# Reshaping a minibinder for geranylgeranyl pyrophosphate synthase

The target is geranylgeranyl pyrophosphate synthase from Brassicaceae, an enzyme of isoprenoid biosynthesis, possibly represented here by just one domain. Its site is mostly helical, with hydrophobic patches bordered by charged residues and loops.

Target sequence: MSYIITKAESVNKALDSAVPLREPLKIHEAMRYSLLAGGKRVRPVLCIAACELVGGDESTAMPAACAVEMIHTMSLIHDDLPCMDNDDLRRGKPTNHKVFGEDVAVLAGDALLSFAFEHLALATSSDVVSPVRVVRAIGELAKAIGTEGLVAGQVVDISSEGSDRWWRK

The starting binder, a three-helix design of 78 residues: MRLSISERFEEFIDRLEEDADDPEIRAVAEFLRSNSPEIVSILESVLSLSDSSSSEEDAFVAVIKAAAYFWVGFDFFR

In silico complex, binder last:
């Protein structure tokens, strides 16, 4: 069994446990719909791999890996919205807003972003990773998804077809 | 002793390429190989900041730094 498939199965189990159904039900249903819809889990698997490369264990990285996937899921929900890419399908399934409405989809994305950092902070064992390092990790992740990260990544010339991207300015 | 970070990273990419029939995995492997110096530098910088006796904590920071790099660079592969 390939490395990615094995790690993706571990990630899927961790994500399912991290975001259980609970009140408010509609928001949690929407979060779970997109988060557990499948996918190759490349981004969380790479987080786990980076940890193993420097001598760490998968279990140490799993909260961070899950946080990265929650943020990725949020970006997909928001990018599919009518005001953005206006997509009705993702991987052959109805997009989040087609099932739950645009207002719930926006809120589910917001909740995933916020919960990613909550999960990173609270699910990372303080016996294994000091609180100082957890705070540093939160800062690095927040920086990566903020204007410095998004802008820097988009300015890298990757030979995309269009050039009217907002990050080029 | 052990393989270097750079050598272990190359071995990881080689393992990914066993699944390169999948276009997404192929794109990831190509991205990682093209950006290997930057990624290895990130991982090594985390280790250079640590006492060897605290490898679990340093691995956690390396995970986040690498994830940040992948998020920025990998988003264009949607």
């Amino acid at each position: 069994m390939s490395y990615i498939i094995t790690k993706a199965e571990s990630v899927n189990k961790a994500l399912d446990s991290a975001v259980p159904l609970r009140e408010p039900l509609k928001i949690h249903e929407a979060m779970r719909y997109s988060l557990l819809a499948g996918g190759k889990r490349v981004r969380p698997v790479l987080c786990i791999a980076a940890c193993e490369l420097v001598g760490g264990d998968e279990s140490t990285a799993m909260p961070a890996a899950c946080a990265v996937e929650m943020i990725h899921t949020m970006s997909l929900i928001h990018d599919d919205l009518p005001c953005m890419d206006n997509d009705d399908l993702r991987r052959g399934k109805p997009t989040n807003h087609k099932v739950f409405g645009e207002d719930v989809a926006v809120l589910a994305g917001d909740a995933l972003l916020s919960f990613a950092f909550e999960h990173l902070a609270l699910a990372t064992s303080s016996d294994v990773v000091s609180p100082v390092r957890v705070v540093r990790a939160i800062g690095e992740l927040a920086k990566a998804i903020g204007t410095e990260g998004l802008v820097a990544g988009q300015v890298v010339d990757i030979s995309s077809e269009g050039s009217d991207r907002w990050w080029r300015k | 002793m052990r393989l270097s970070i750079s050598e272990r990273f190359e071995e990881f990419i080689d393992r990914l390429e066993e699944d390169a029939d999948d276009p997404e995995i192929r794109a990831v492997a190509e991205f990682l190989r093209s950006n290997s110096p930057e990624i290895v530098s990130i991982l090594e910088s985390v280790l250079s900041l640590s006492d060897s006796s605290s490898s679990e904590e340093d691995a956690f920071v390396a995970v986040i730094k690498a994830a940040a790099y992948f998020w920025v660079g990998f988003d264009f592969f949607r």

Every structure and outcome here is a computed prediction, and none is a laboratory measurement. Each trial changes the running best, initially the starting binder, and is compared with it.

## Trial 1: R78H

What happens when the binder's terminal Arg78 becomes histidine? The modelled interaction is essentially unchanged, and the starting design stays. Arg78 pairs with target Asp85 but sits near the like-charged Arg90, whereas histidine keeps no lasting contact. Losing an attraction and a repulsion together may cancel out.

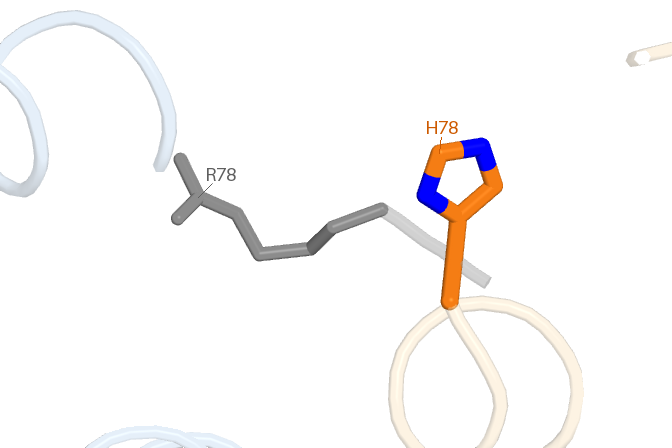
R78H, with the old binder laid onto the new pose and the old side chain gray, the new one orange; target residues, blue in these close-ups, are too distant to appear. Each close-up shows one of several predicted models, with close polar atoms joined by dashes; some don't hold up in repeat predictions, and the text doesn't count them.

## Trial 2: L16D, F60Y, K65A

How does the binder fare with L16D, F60Y and K65A? The calculation strongly disfavors them, finding no reliable placement, and they are dropped. Binder Leu16 originally rests on target Ile4, Lys65 on Glu140, and Phe60 among Leu120, Val129, Val134 and Ala137. A charge or hydroxyl could be costly in greasy surroundings, but no single change can be blamed.

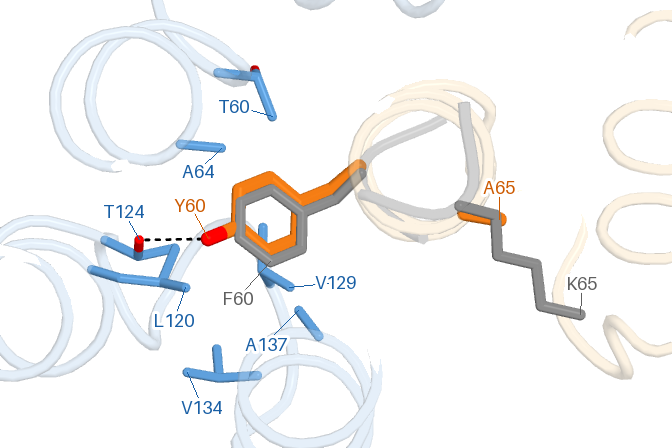
F60Y and K65A, with target Leu120, Val129, Val134 and Ala137.

## Trial 3: L43N, L47Y, F74W

What follows from L43N, L47Y and F74W? They are computed to be highly unfavorable and are discarded. The binder's second-helix leucines cover target Val54, while Phe74 lies against target Arg43. Added polarity or bulk might disturb these contacts, though the new pose is too uncertain to tell.

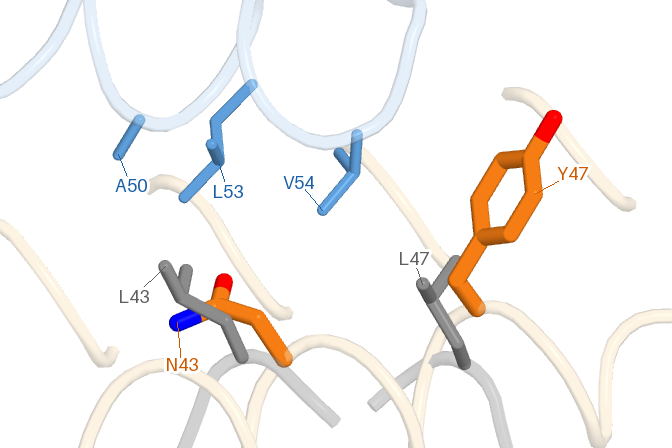
L43N and L47Y, with target Ala50, Leu53 and Val54.

## Trial 4: R8L, E56F

What if binder Arg8 becomes leucine and Glu56 phenylalanine? The modelled interaction gets weaker, its geometry becomes uncertain, and neither change is kept. Leucine cannot reproduce the hydrogen bond from Arg8 to the backbone of target Leu53. Removing Glu56 from beside target Asp57 should relieve repulsion, but any such benefit falls short.

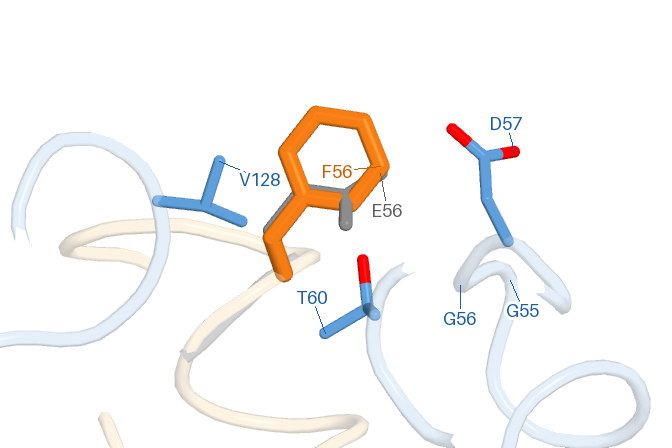
E56F, with target Gly56, Asp57, Thr60 and Val128.

## Trial 5: F12W, I64K

How does the calculation treat F12W with I64K? It disfavors the pair heavily, leaving the docking unresolved and the starting design in place. Binder Phe12 fits against target Tyr3, Leu46 and Ala49, and Ile64 against a mostly nonpolar patch including Ala137 and Leu141. Crowding by tryptophan and burial of lysine's charge are both plausible causes.

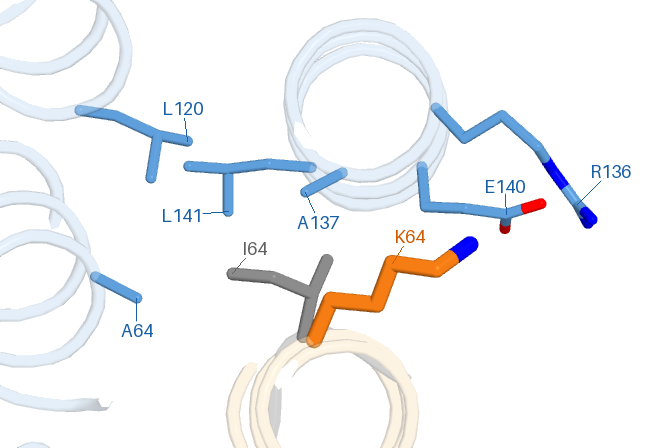
I64K, with target Leu120, Ala137, Glu140 and Leu141.

## Trial 6: V72I

What does an extra carbon at binder position 72 do? The calculation is indifferent to V72I, so valine stays. Valine sits against target Gly149, while isoleucine only grazes Glu148 and Gly149, apparently finding no hollow to fill. A new backbone hydrogen bond from binder Phe74 to target Arg43 brings no net gain.

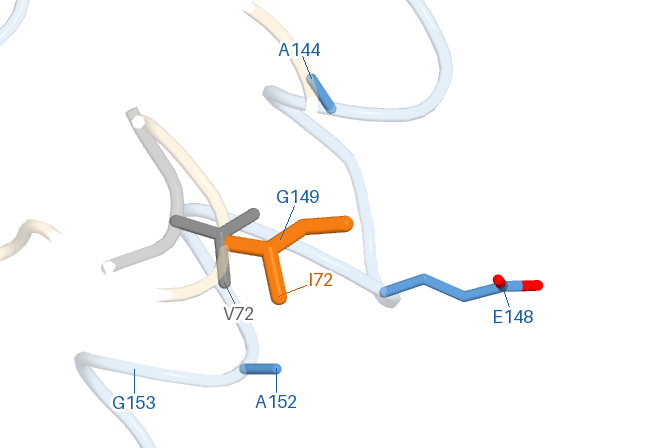
V72I, with target Ala144, Glu148 and Gly149.

## Trial 7: L43Y, E57A

Where do L43Y and E57A lead? They are computed to be unfavorable, give no dependable pose, and are set aside. Alanine removes the side chain with which binder Glu57 meets target Val129, Ser130 and Arg133. Tyrosine brings a ring and hydroxyl where leucine covers target Val54. Either could matter.

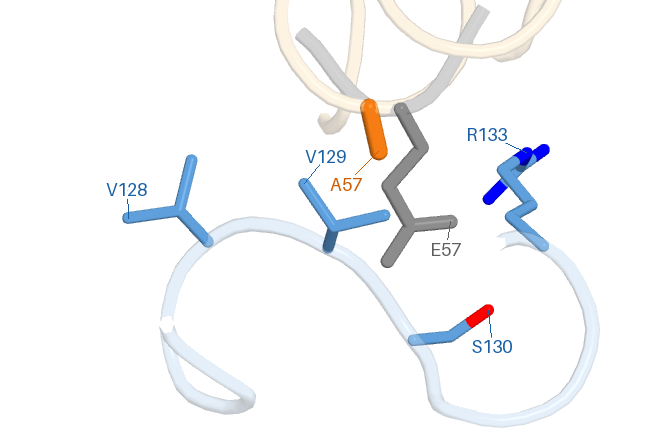
E57A, with target Val129, Ser130 and Arg133.

## Trial 8: V63L, K65F

What is the effect of V63L with K65F? The modelled interaction gets much weaker, with no trustworthy arrangement, so both are dropped. Binder Val63 nestles among target Cys47, Ala50, Cys51 and Ala61, where leucine may not fit. Phenylalanine also replaces the binder's positive charge beside target Glu140.

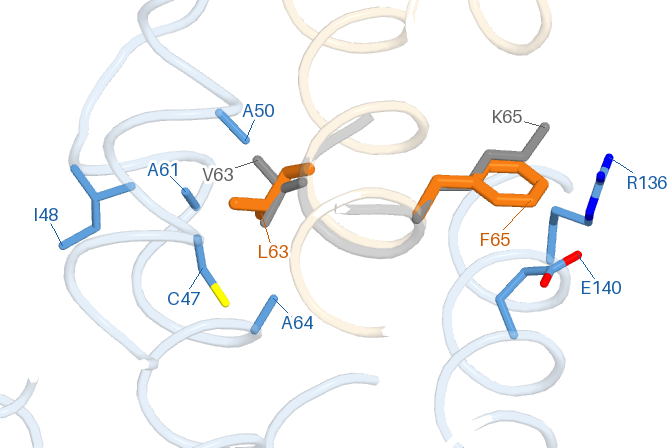
V63L and K65F, with target Cys47, Ala50, Ala61 and Glu140.

## Trial 9: V61D

How does aspartate compare with the binder's third-helix Val61? V61D is strongly favored by the calculation and becomes the running best. Valine merely leans on target Arg133, while aspartate keeps that contact and adds a salt bridge, the likely source of the gain. Elsewhere, binder Glu56 gains a hydrogen bond to the backbone of target Asp57, while Ile64, Lys65 and Val72 lose some packing.

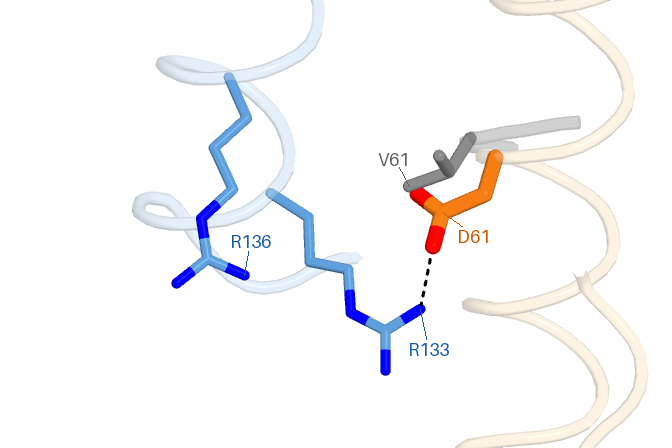
V61D, with target Arg133 and Arg136.

## Trial 10: R15S, F74D

What comes of adding R15S and F74D? The calculation disfavors them, and the V61D design stands. Binder Arg15 lies along target Tyr3, a contact that the short serine cannot sustain. Phe74 now only brushes target Arg43 and Leu46, and aspartate only brushes Arg168. The lost tyrosine contact is the more visible cost, though it is not isolated.

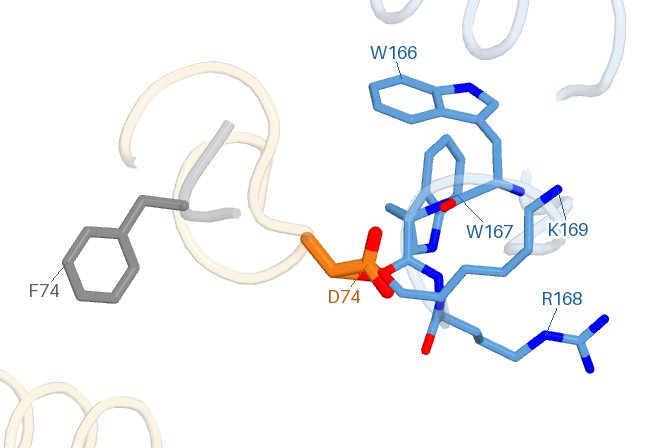
F74D, with the old binder laid onto the new pose, and target Trp166, Trp167, Arg168 and Lys169.

## Trial 11: R15F, E57D

How do R15F and E57D perform? The modelled interaction becomes far weaker, and neither is retained. Binder Phe15 still contacts target Tyr3. The shorter Asp57 gives up Glu57's packing on target Val129, a hydrogen bond to Ser130 and the salt bridge with Arg133. Binder Glu24 also switches from target Lys40 to Arg43 and Arg91. These shifts do not clearly explain so large a decline.

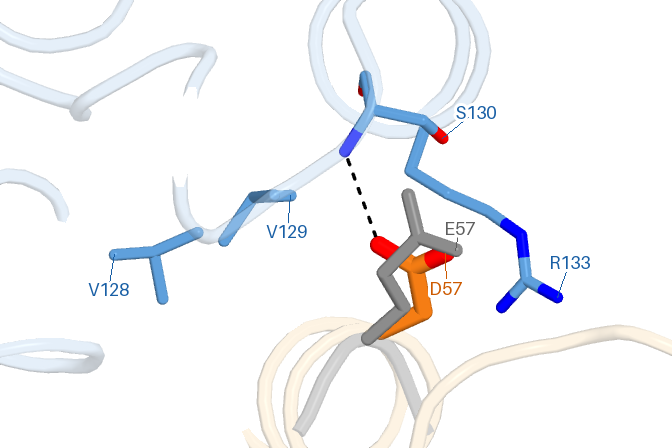
E57D, with target Val129, Ser130 and Arg133.

## Trial 12: R8G, L43H

What results from R8G and L43H? The pair is computed to be very unfavorable, fails to settle convincingly on the target, and is discarded. Glycine removes binder Arg8's hold on target Leu53 and may loosen the first helix. Histidine puts a polar ring where Leu43 meets the nonpolar target Ala50 and Val54.

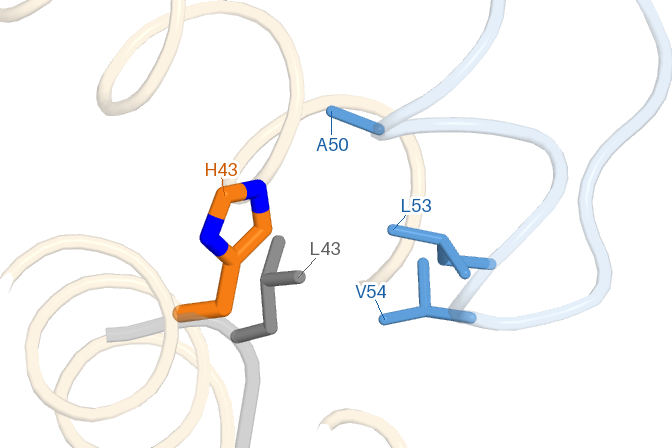
L43H, with target Ala50, Leu53 and Val54.

## Trial 13: D19H, V63A

What happens with D19H and V63A? The modelled interaction gets stronger, and both enter the running best. Binder His19 preserves aspartate's hydrogen bond to target Ser2 and adds packing on Ile4 and Ile5. Ala63 keeps target Cys47 but releases Cys51 and Ala61. Binder Phe9 and Phe12 also gain contacts, so a smaller residue may let the helices seat better, although credit cannot be divided.

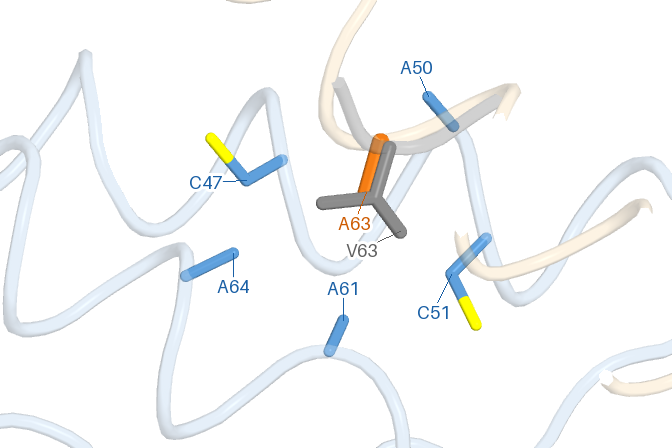
V63A, with target Cys47, Ala50, Cys51 and Ala61.

## Trial 14: F9W, E57N

How does the design respond to F9W and E57N? The calculation shows no clear preference, so the running best holds. Binder Trp9 extends phenylalanine's contact with target Leu53 to Leu46. Asn57 loses much the same contacts as aspartate did, including the Arg133 salt bridge. That bridge may be dispensable, or tryptophan may compensate.

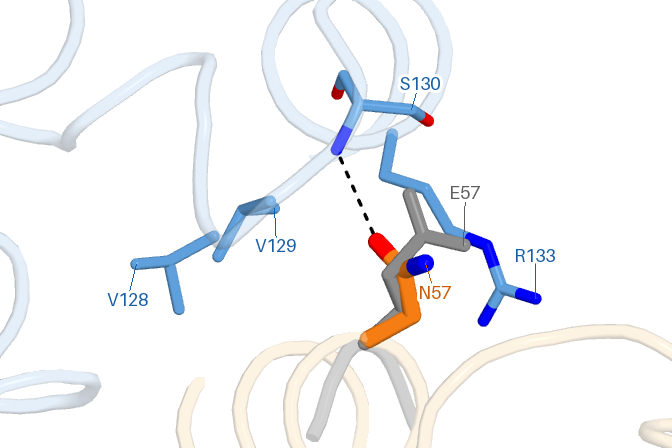
E57N, with target Val129, Ser130 and Arg133.

## Trial 15: L43F, A66F, F76R

What do L43F, A66F and F76R do together? They are computed to be favorable, and all are carried forward. Binder Leu43 and Ala66 hardly reach the target, whereas Phe43 covers target Ala50, Leu53 and Val54, and Phe66 covers Leu46 and Ala50. Arg76 gives up phenylalanine's packing on target Ala152 and Val156 for glancing contacts. Fuller hydrophobic coverage probably drives the gain, though no change is tested alone.

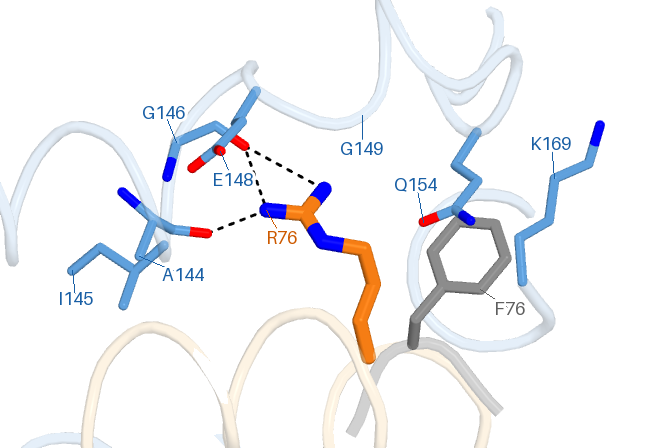
F76R, with target Ile145, Glu148, Gly149 and Gln154.

## Trial 16: H19Y, E57Q, F70M

What difference do H19Y, E57Q and F70M make? The modelled interaction stays about level, and they are not adopted. Binder Tyr19 keeps histidine's contacts and adds packing on target Ser2. Gln57 reproduces the contacts of Glu57, which by now lacks its salt bridge. Met70 retains target Leu46 but loses Arg43. Gains by binder Trp71 and Arg76 may offset losses by Arg15 and Leu16.

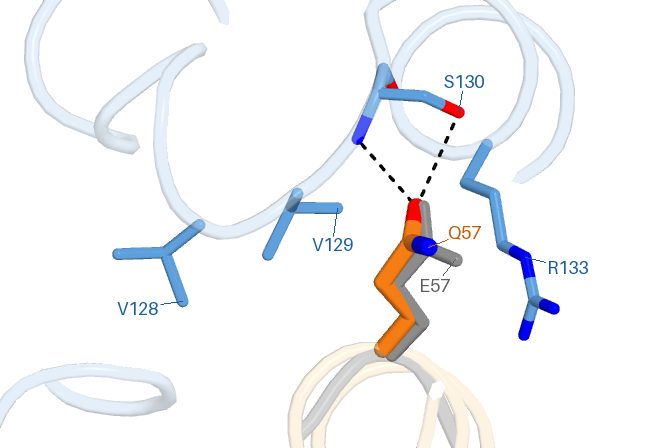
E57Q, with target Val129, Ser130 and Arg133.

## The resulting design

The overall best comes from trial 15 and carries D19H, L43F, V61D, V63A, A66F and F76R. The calculation favors it strongly over the start and predicts its interface with confidence.

Its sequence: MRLSISERFEEFIDRLEEHADDPEIRAVAEFLRSNSPEIVSIFESVLSLSDSSSSEEDAFDAAIKFAAYFWVGFDRFR

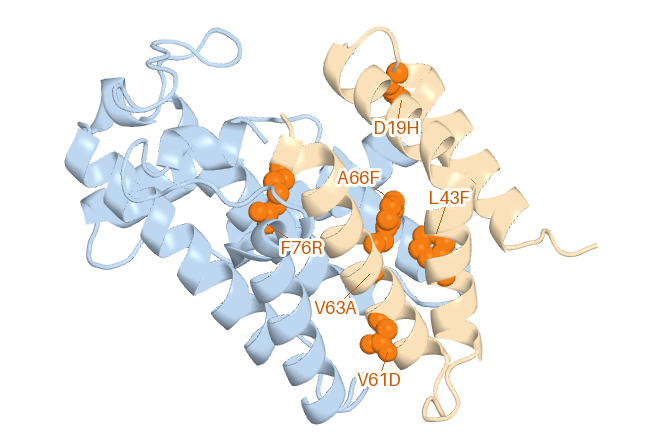
The whole final complex, with the target pale blue, the binder pale orange and side chains that differ from the start as orange spheres.

## What this target wants

The clearest predicted preference is an acidic side chain at binder position 61, facing target Arg133. The other lessons are more tentative, since they come from combined changes.

The predictions favor hydrophobic coverage of target Leu46 through Val54, supplied by binder Phe12, Phe43, Leu47 and Phe66, with a small residue at position 63. Binder Phe60 and Ile64 cover another nonpolar patch around target Leu120 and Ala137. Around the edges, the favored design keeps Arg8 bonded to the target's Leu53 backbone, Arg15 on Tyr3 and Lys65 opposite Glu140. A hydrogen-bonding ring suits binder position 19, and position 57 accommodates glutamate or a neutral amide.

The predictions discourage combinations that put polar or charged groups at binder positions 16, 43, 47, 60 or 64, enlarge position 63, or replace Arg8 or Arg15. They show little to gain from isoleucine at position 72 or histidine at position 78.